# Recognition of a para-aminobenzoate synthase subunit by a nanobody

A glutamine projects from a helix of the target, offering both a surface to lie against and an amide for hydrogen bonding. The target is the amidotransferase component of para-aminobenzoate synthase from Bacillota, and the binder is a nanobody. All structures and binding effects here are computed, not measured.

Target sequence: MHKLIGITADVFFTPSSVINENHADFVPRDAVNAVLATGGIPVSLPHLPADQVDGLLSRLDGIIFTGGPDIDPTLFGEDPVPALGLTYRPRDLFEVALAQHAVAQHIPILGICRGMQIINVALGGTLYQDLATQYPSDYRIQHHQHAPGNLPTHHVTVSPSALQRAVGAHPFVNSRHHQAIKTPAPGVRVVARANDGVIEGIETPNVNVQGVQWHPENMWAEDPRQRALFQAFVDRLK

Starting nanobody: QVQLVESGGGLVQAGGSLRLSCAASGSISNIFLMGWYRQAPGKQRELVAAILLDGIINYADSVKGRFTLSRDNAKNTVYLQMNSLKPEDTAVYYCNVRAEEGYWGQGTQVTVSS

Co-folded model of the target and the binder:
Amino acid sequence: MHKLIGITADVFFTPSSVINENHADFVPRDAVNAVLATGGIPVSLPHLPADQVDGLLSRLDGIIFTGGPDIDPTLFGEDPVPALGLTYRPRDLFEVALAQHAVAQHIPILGICRGMQIINVALGGTLYQDLATQYPSDYRIQHHQHAPGNLPTHHVTVSPSALQRAVGAHPFVNSRHHQAIKTPAPGVRVVARANDGVIEGIETPNVNVQGVQWHPENMWAEDPRQRALFQAFVDRLK
Amino acid sequence: QVQLVESGGGLVQAGGSLRLSCAASGSISNIFLMGWYRQAPGKQRELVAAILLDGIINYADSVKGRFTLSRDNAKNTVYLQMNSLKPEDTAVYYCNVRAEEGYWGQGTQVTVSS
């Protein structure tokens, strides 16, 4: 029986020369293809009201939380800093409910970039709103890289974990973020860090929750370790 | 505006107990998290315990087995029972409620003497 995997949508507000819509939910093609390549059936998850989440979850075997805009810091009680980028609260609230209810129902979830961050917030953690101005370290790496999305640009050290079994102890990964986990949620283990100490990976002991700060969906076609991350996720689904 | 009213802090000897309470005044819709954080001098604020939707409770490893979080849904009040207190538990304890916005209390001091 093929596994049905929800992929959380991003949002856009601007028509293009091809798309005649001014407000739409969309999923990244590379995430769809990662699910297909690993034997799952991808389903796009538009942003629903929180009271619809349980009906949705009754149909899903697993969920991938994708990247996107910044997370609204007022969700964890902080005033926005000047460097905060675009936020979209309806997506944040949907994904908070989705993450909490999925965890309560033991439905495996995988967070990618922003997806890792929103899962952390949903479970009680906090974020640095902007690494460049807030991260307390003498040594800092550029995490919002200008390089092409499929190009790895920095190393991550991964401690013994399900993540390490998939991607190895020292993967070379892409990076496109300026927010990051500050306080991890309780019960969540930090399993990967960049050379400046920024949290790059989390998982729970039962691996029902797993997240990475980089974008494996943009690298898996050329990097078998990033493909193995998606395959391990699909293999955990019931 | 919404205010979080904290109480129950104080001075206690090691091995003792305290019970913190936090009540929300005003209307808060769609609460998805209520909990307690703490901050010792010179340290970052850390999560102690939080209750999520459907009653799932997450505890920091440092307090598991000693602290118990509970909720009175009728009063929108959350309690933290702290037993077997250690000097390392000394901190300002803050209530946090997360909904469409997040709210913090002003903090209550807990001091555990040796």

Numbering is sequential along each chain and follows no antibody scheme. Initially, CDR1 and CDR2 gather around that glutamine, target Gln100, while CDR3 hydrogen-bonds to the target's backbone.

## 1. Phe32Trp

In CDR1, Phe32 rests against target Val96 and Gln100. The model predicts that Phe32Trp strengthens the interface, and the variant becomes the incumbent, the design on which further changes are made.

Trp32 touches target Val96 and Ala122 and keeps the position's backbone hydrogen bond to Gln100. The larger ring probably covers this nonpolar patch more fully.

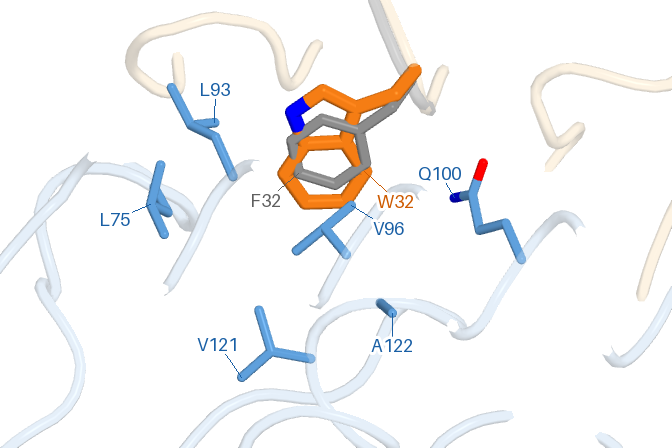
Phe32Trp near target Val96, Gln100 and Ala122, with the old side chain gray, the new one orange and target residues blue. The close-ups each come from a single predicted structure, whose polar contacts are dashed; the text counts only contacts that most of the models share.

## 2. Asp54Thr

Asp54, in CDR2, lies against target Ala104. The computed verdict on Asp54Thr is a gain, and the change is kept.

Thr54 reaches target Gln100 and His101 as well as Ala104. A neutral side chain bearing a methyl group likely suits this helix face better than a carboxylate, which is costly to strip of water.

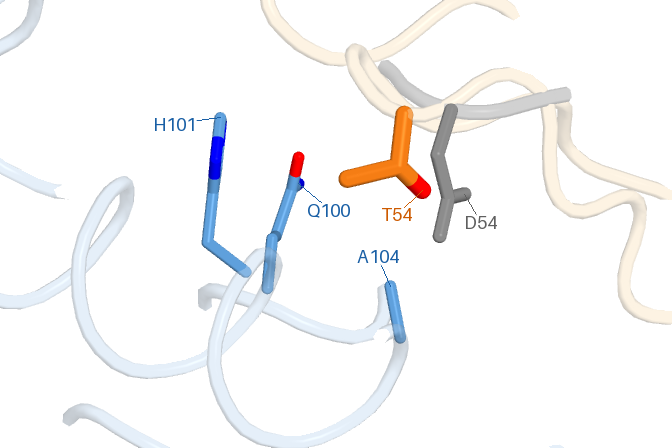
Asp54Thr beside target Gln100, His101 and Ala104.

## 3. Trp32Met/Gly102His

In the incumbent, Trp32 contacts target Leu75, Val96, Val121 and Ala122, while Gly102 of CDR3 shares a backbone-to-backbone hydrogen bond with target Thr74. Once Trp32Met/Gly102His is introduced, predicted binding becomes far weaker, and the incumbent stays.

The variant cannot be placed reliably on the target. Losing the broad ring or crowding the glycine's site could each be responsible.

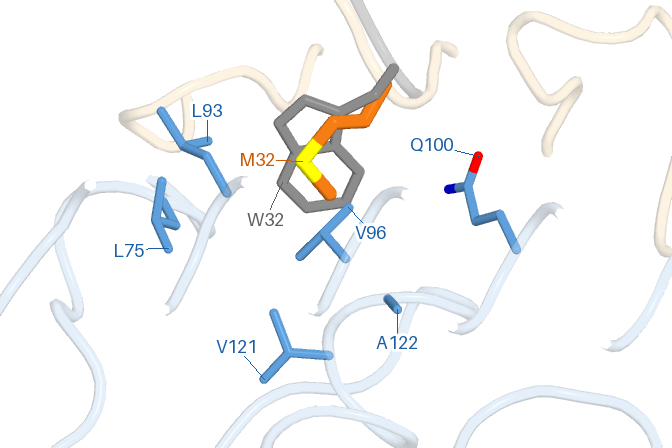
Trp32Met laid onto the earlier design's pose, near target Leu75, Val96, Val121 and Ala122.

## 4. Gly102Tyr

Here Gly102, the backbone partner of target Thr74, changes alone. According to the model, Gly102Tyr greatly weakens the interface, so it is dropped.

No dependable binding geometry emerges. The loop may need glycine's small size or its unusual backbone freedom to approach the target.

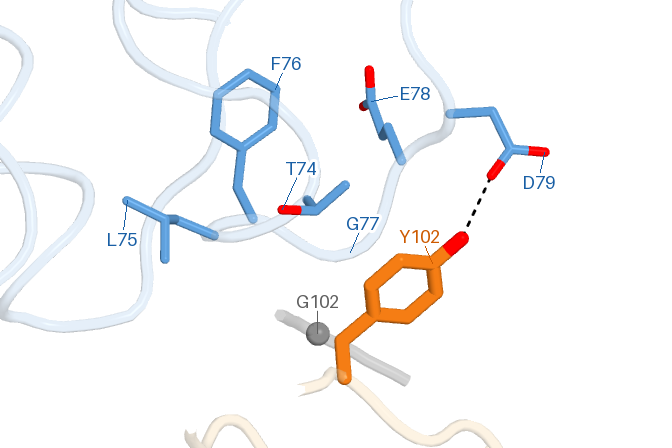
Gly102Tyr beside the target stretch from Thr74 to Asp79.

## 5. Thr54Ser/Glu101Gly

Thr54 meets target Gln100, His101 and Ala104, and Glu101 of CDR3 leans on target Thr74. For Thr54Ser/Glu101Gly the predicted verdict is a loss, and neither change is kept.

Ser54 only grazes target Ala104, and Gly101 scarcely reaches target Thr74 and Leu75. Both truncations give up contact, a plausible cause, though their shares cannot be separated.

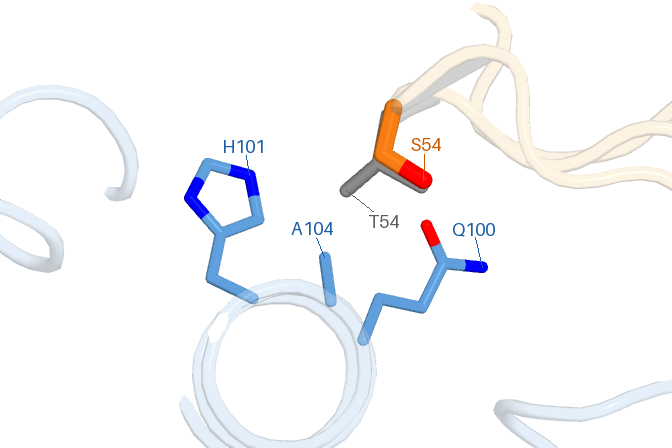
Thr54Ser with target Gln100, His101 and Ala104.

## 6. Thr54Met

Thr54, on the same three helix residues, now gives way to a longer side chain. With Thr54Met in place, the nanobody is expected to bind about as tightly as before, and the incumbent keeps threonine.

Met54 contacts target His101 and Ala104, while binder Leu53 settles against target Gln100 and His101. Packing seems to be redistributed without net benefit.

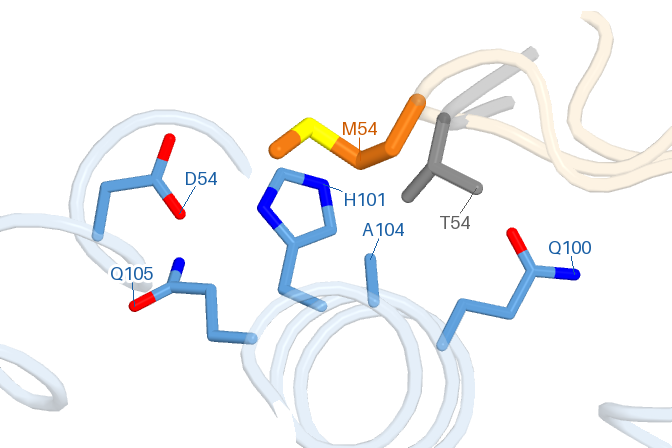
Thr54Met near target Gln100, His101, Ala104 and Gln105.

## 7. Leu52Tyr/Glu101Arg

Leu52 of CDR2 sits against target Gln100 and Leu123, and binder Glu101 against target Thr74. The model finds that Leu52Tyr/Glu101Arg strengthens the interface, and both changes pass into the incumbent.

Tyr52 preserves leucine's contacts and adds a hydrogen bond to the backbone of target Leu123, whereas Arg101 only brushes the target. Binder Leu53 gains packing against target Gln100 and His101, and binder Glu100 trades packing against target Arg89 for a backbone hydrogen bond to it. Tyrosine's new bond is an attractive explanation, but the gain belongs to the pair.

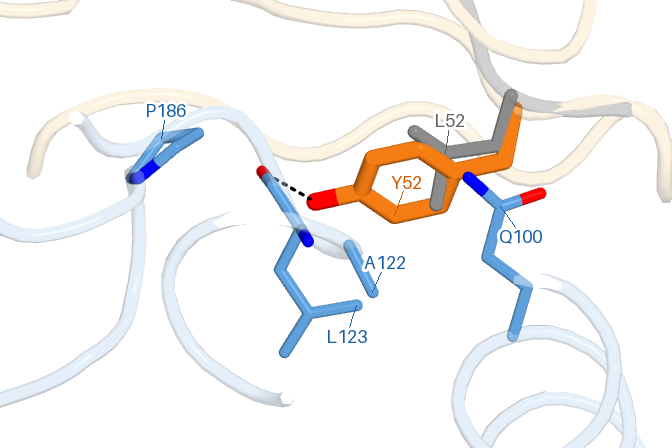
Leu52Tyr among target Gln100, Ala122, Leu123 and Pro186.

## 8. Leu53Pro/Gly102Leu

Leu53 touches target Gln100 and His101 and bonds to the glutamine through its backbone, while Gly102 bonds to target Thr74. The computed verdict on Leu53Pro/Gly102Leu is a heavy loss, leaving the incumbent in place.

The model settles on no trustworthy complex. Proline lacks a backbone NH and leucine adds bulk where glycine had none, so either bond might be disrupted.

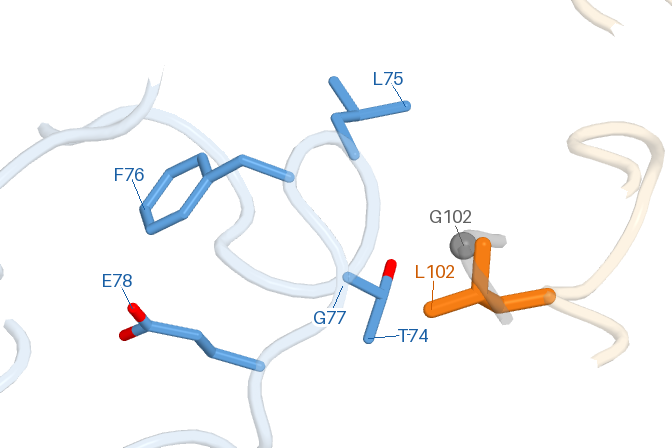
Gly102Leu alongside the target stretch from Thr74 to Glu78.

## 9. Tyr59Trp/Arg98Tyr

Tyr59 of CDR2 skims target Pro186 and Gly187. Arg98 of CDR3 lies against target Phe76 and Gly124 and hydrogen-bonds to the backbone of Val121, Gly124 and Gly125. Once Tyr59Trp/Arg98Tyr is introduced, the nanobody becomes a far weaker binder in the model, and the pair is discarded.

The variant's placement is uncertain. Arginine's removal is the likelier cause, since tyrosine cannot reproduce its array of hydrogen-bond donors, but neither change is tested alone.

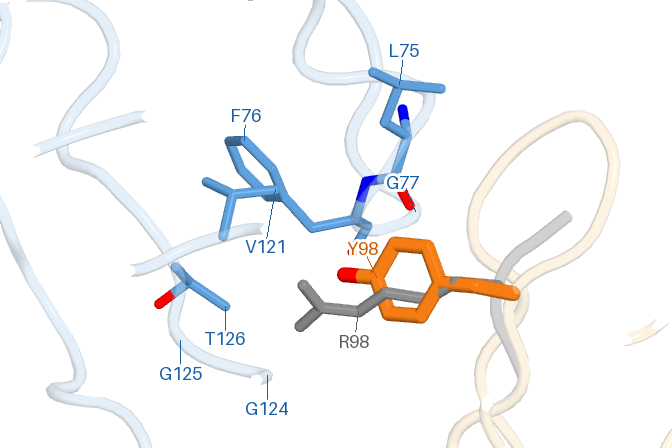
Arg98Tyr laid onto the earlier design's pose, near target Phe76, Val121, Gly124 and Gly125.

## 10. Ala99Phe/Arg101Glu

Both CDR3 residues make only glancing contact, Ala99 with target Leu75 and Leu93, and Arg101 with target Thr74, Leu75 and Arg89. The model indicates that Ala99Phe/Arg101Glu weakens the interface severely, and the incumbent stands.

Phe99 engages no more than alanine did, Glu101 returns to target Thr74, and binder Trp32 picks up target Leu75. These contacts do not explain the loss. Because earlier incumbents carried Glu101, suspicion falls on phenylalanine, which may strain the loop.

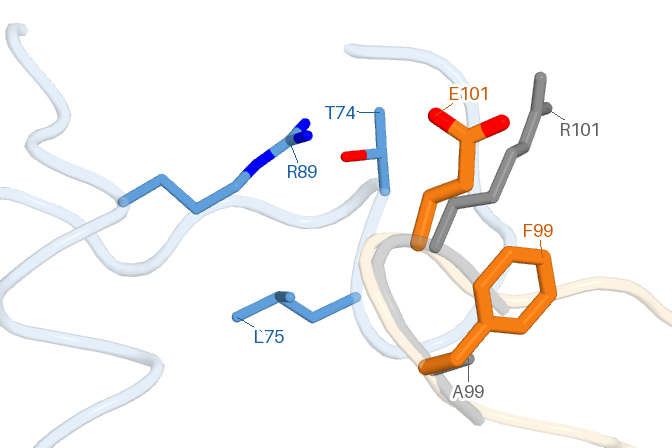
Arg101Glu and Ala99Phe with target Thr74, Leu75 and Arg89.

## 11. Tyr52Asp

Tyr52 contacts target Gln100 and Leu123 and bonds to the latter's backbone. The predicted verdict on Tyr52Asp is a loss, so tyrosine remains.

Asp52 retains only the glutamine contact. Although binder Leu33 now meets target Gly124, binder Leu53 loses both its hydrogen bond and its packing. The ring apparently reaches Leu123 and supports the neighbouring loop in a way that a short, charged side chain cannot.

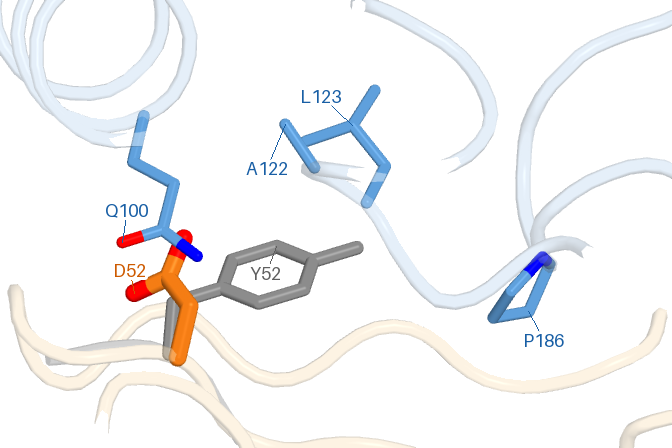
Tyr52Asp among target Gln100, Ala122, Leu123 and Pro186.

## 12. Tyr59Leu/Glu100Arg

Tyr59 lightly touches target Pro186 and Gly187, while Glu100 of CDR3 forms a salt bridge and a backbone hydrogen bond with target Arg89. With Tyr59Leu/Glu100Arg introduced, expected binding is far weaker, and the incumbent is unchanged.

No reliable arrangement is found. Turning a salt bridge into a meeting of two positive charges is a likely cause, although Leu59 may contribute.

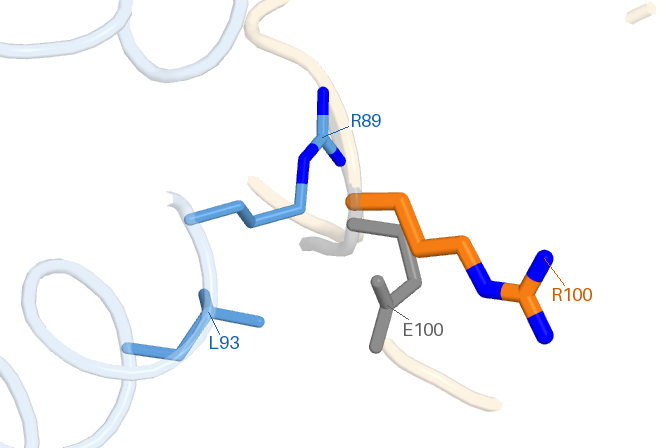
Glu100Arg laid onto the earlier design's pose, beside target Arg89 and Leu93.

## 13. Leu53Phe

Leu53 of CDR2 nestles against target Gln100 and His101. The model says Leu53Phe weakens the interface sharply, and leucine is retained.

Phe53 keeps the backbone hydrogen bond and the histidine contact, but neither it nor binder Thr54 now packs against target Gln100. The rigid ring may fit the helix poorly, though these modest differences only partly explain so large a loss.

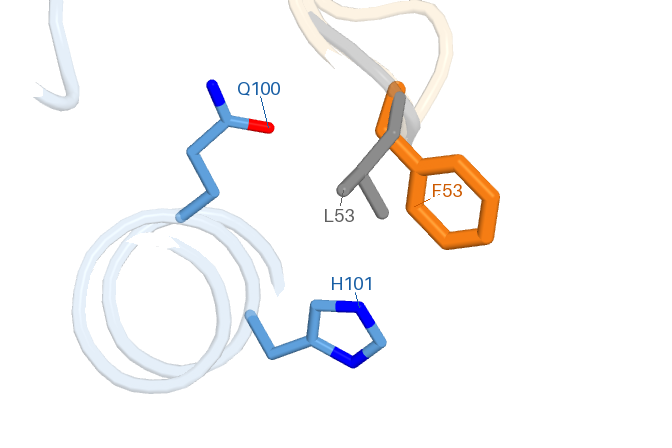
Leu53Phe beside target Gln100 and His101.

## 14. Ile56Leu/Gly102Asp

Ile56 of CDR2 covers target Ala104, and Gly102 pairs with the backbone of target Thr74. The computed verdict on Ile56Leu/Gly102Asp is a large loss, and neither change is adopted.

The binding geometry is unresolved. The result fits the other replacements of Gly102, although an effect of Leu56 cannot be excluded.

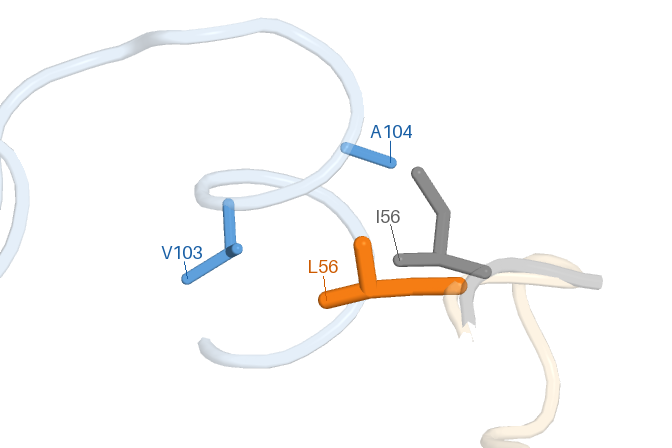
Ile56Leu laid onto the earlier design's pose, near target Val103 and Ala104.

## What the target asks of a binder

The best design is that of trial 7, carrying Phe32Trp/Leu52Tyr/Asp54Thr/Glu101Arg. It is predicted to bind far better than the starting nanobody, with a confidently modelled interface.

Final sequence: QVQLVESGGGLVQAGGSLRLSCAASGSISNIWLMGWYRQAPGKQRELVAAIYLTGIINYADSVKGRFTLSRDNAKNTVYLQMNSLKPEDTAVYYCNVRAERGYWGQGTQVTVSS

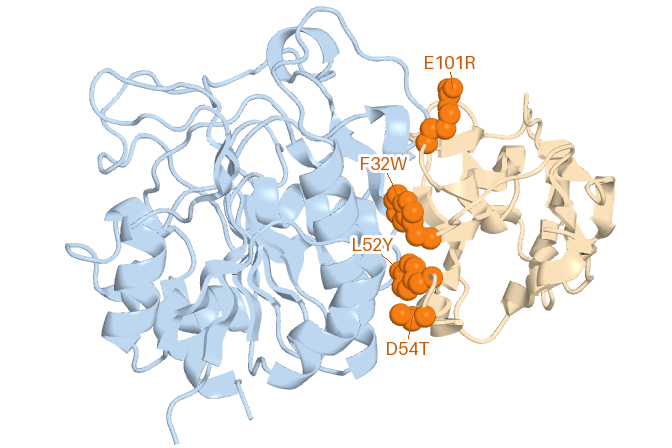
The whole final complex, with the target pale blue, the binder pale orange and side chains that differ from the start as orange spheres.

Around the target's Gln100 helix, the predictions favor tryptophan at binder position 32 over the nonpolar patch, tyrosine at 52 reaching the backbone of target Leu123, leucine at 53, and a neutral side chain with some nonpolar surface, threonine or methionine, at 54.

In CDR3 they favor keeping Arg98 to bond with the target's backbone, Glu100 opposite target Arg89, and especially Gly102. The separate value of Arg101 is unknown. Framework residues, including Tyr37, Leu47, Asp61 and Trp104, extend the interface but remain untested.

The predictions disfavor aspartate at binder positions 52 and 54, phenylalanine at 53 and replacement of Gly102. On the less direct evidence of paired changes, they also argue against bulk at 99, removal of Arg98 and charge reversal at 100.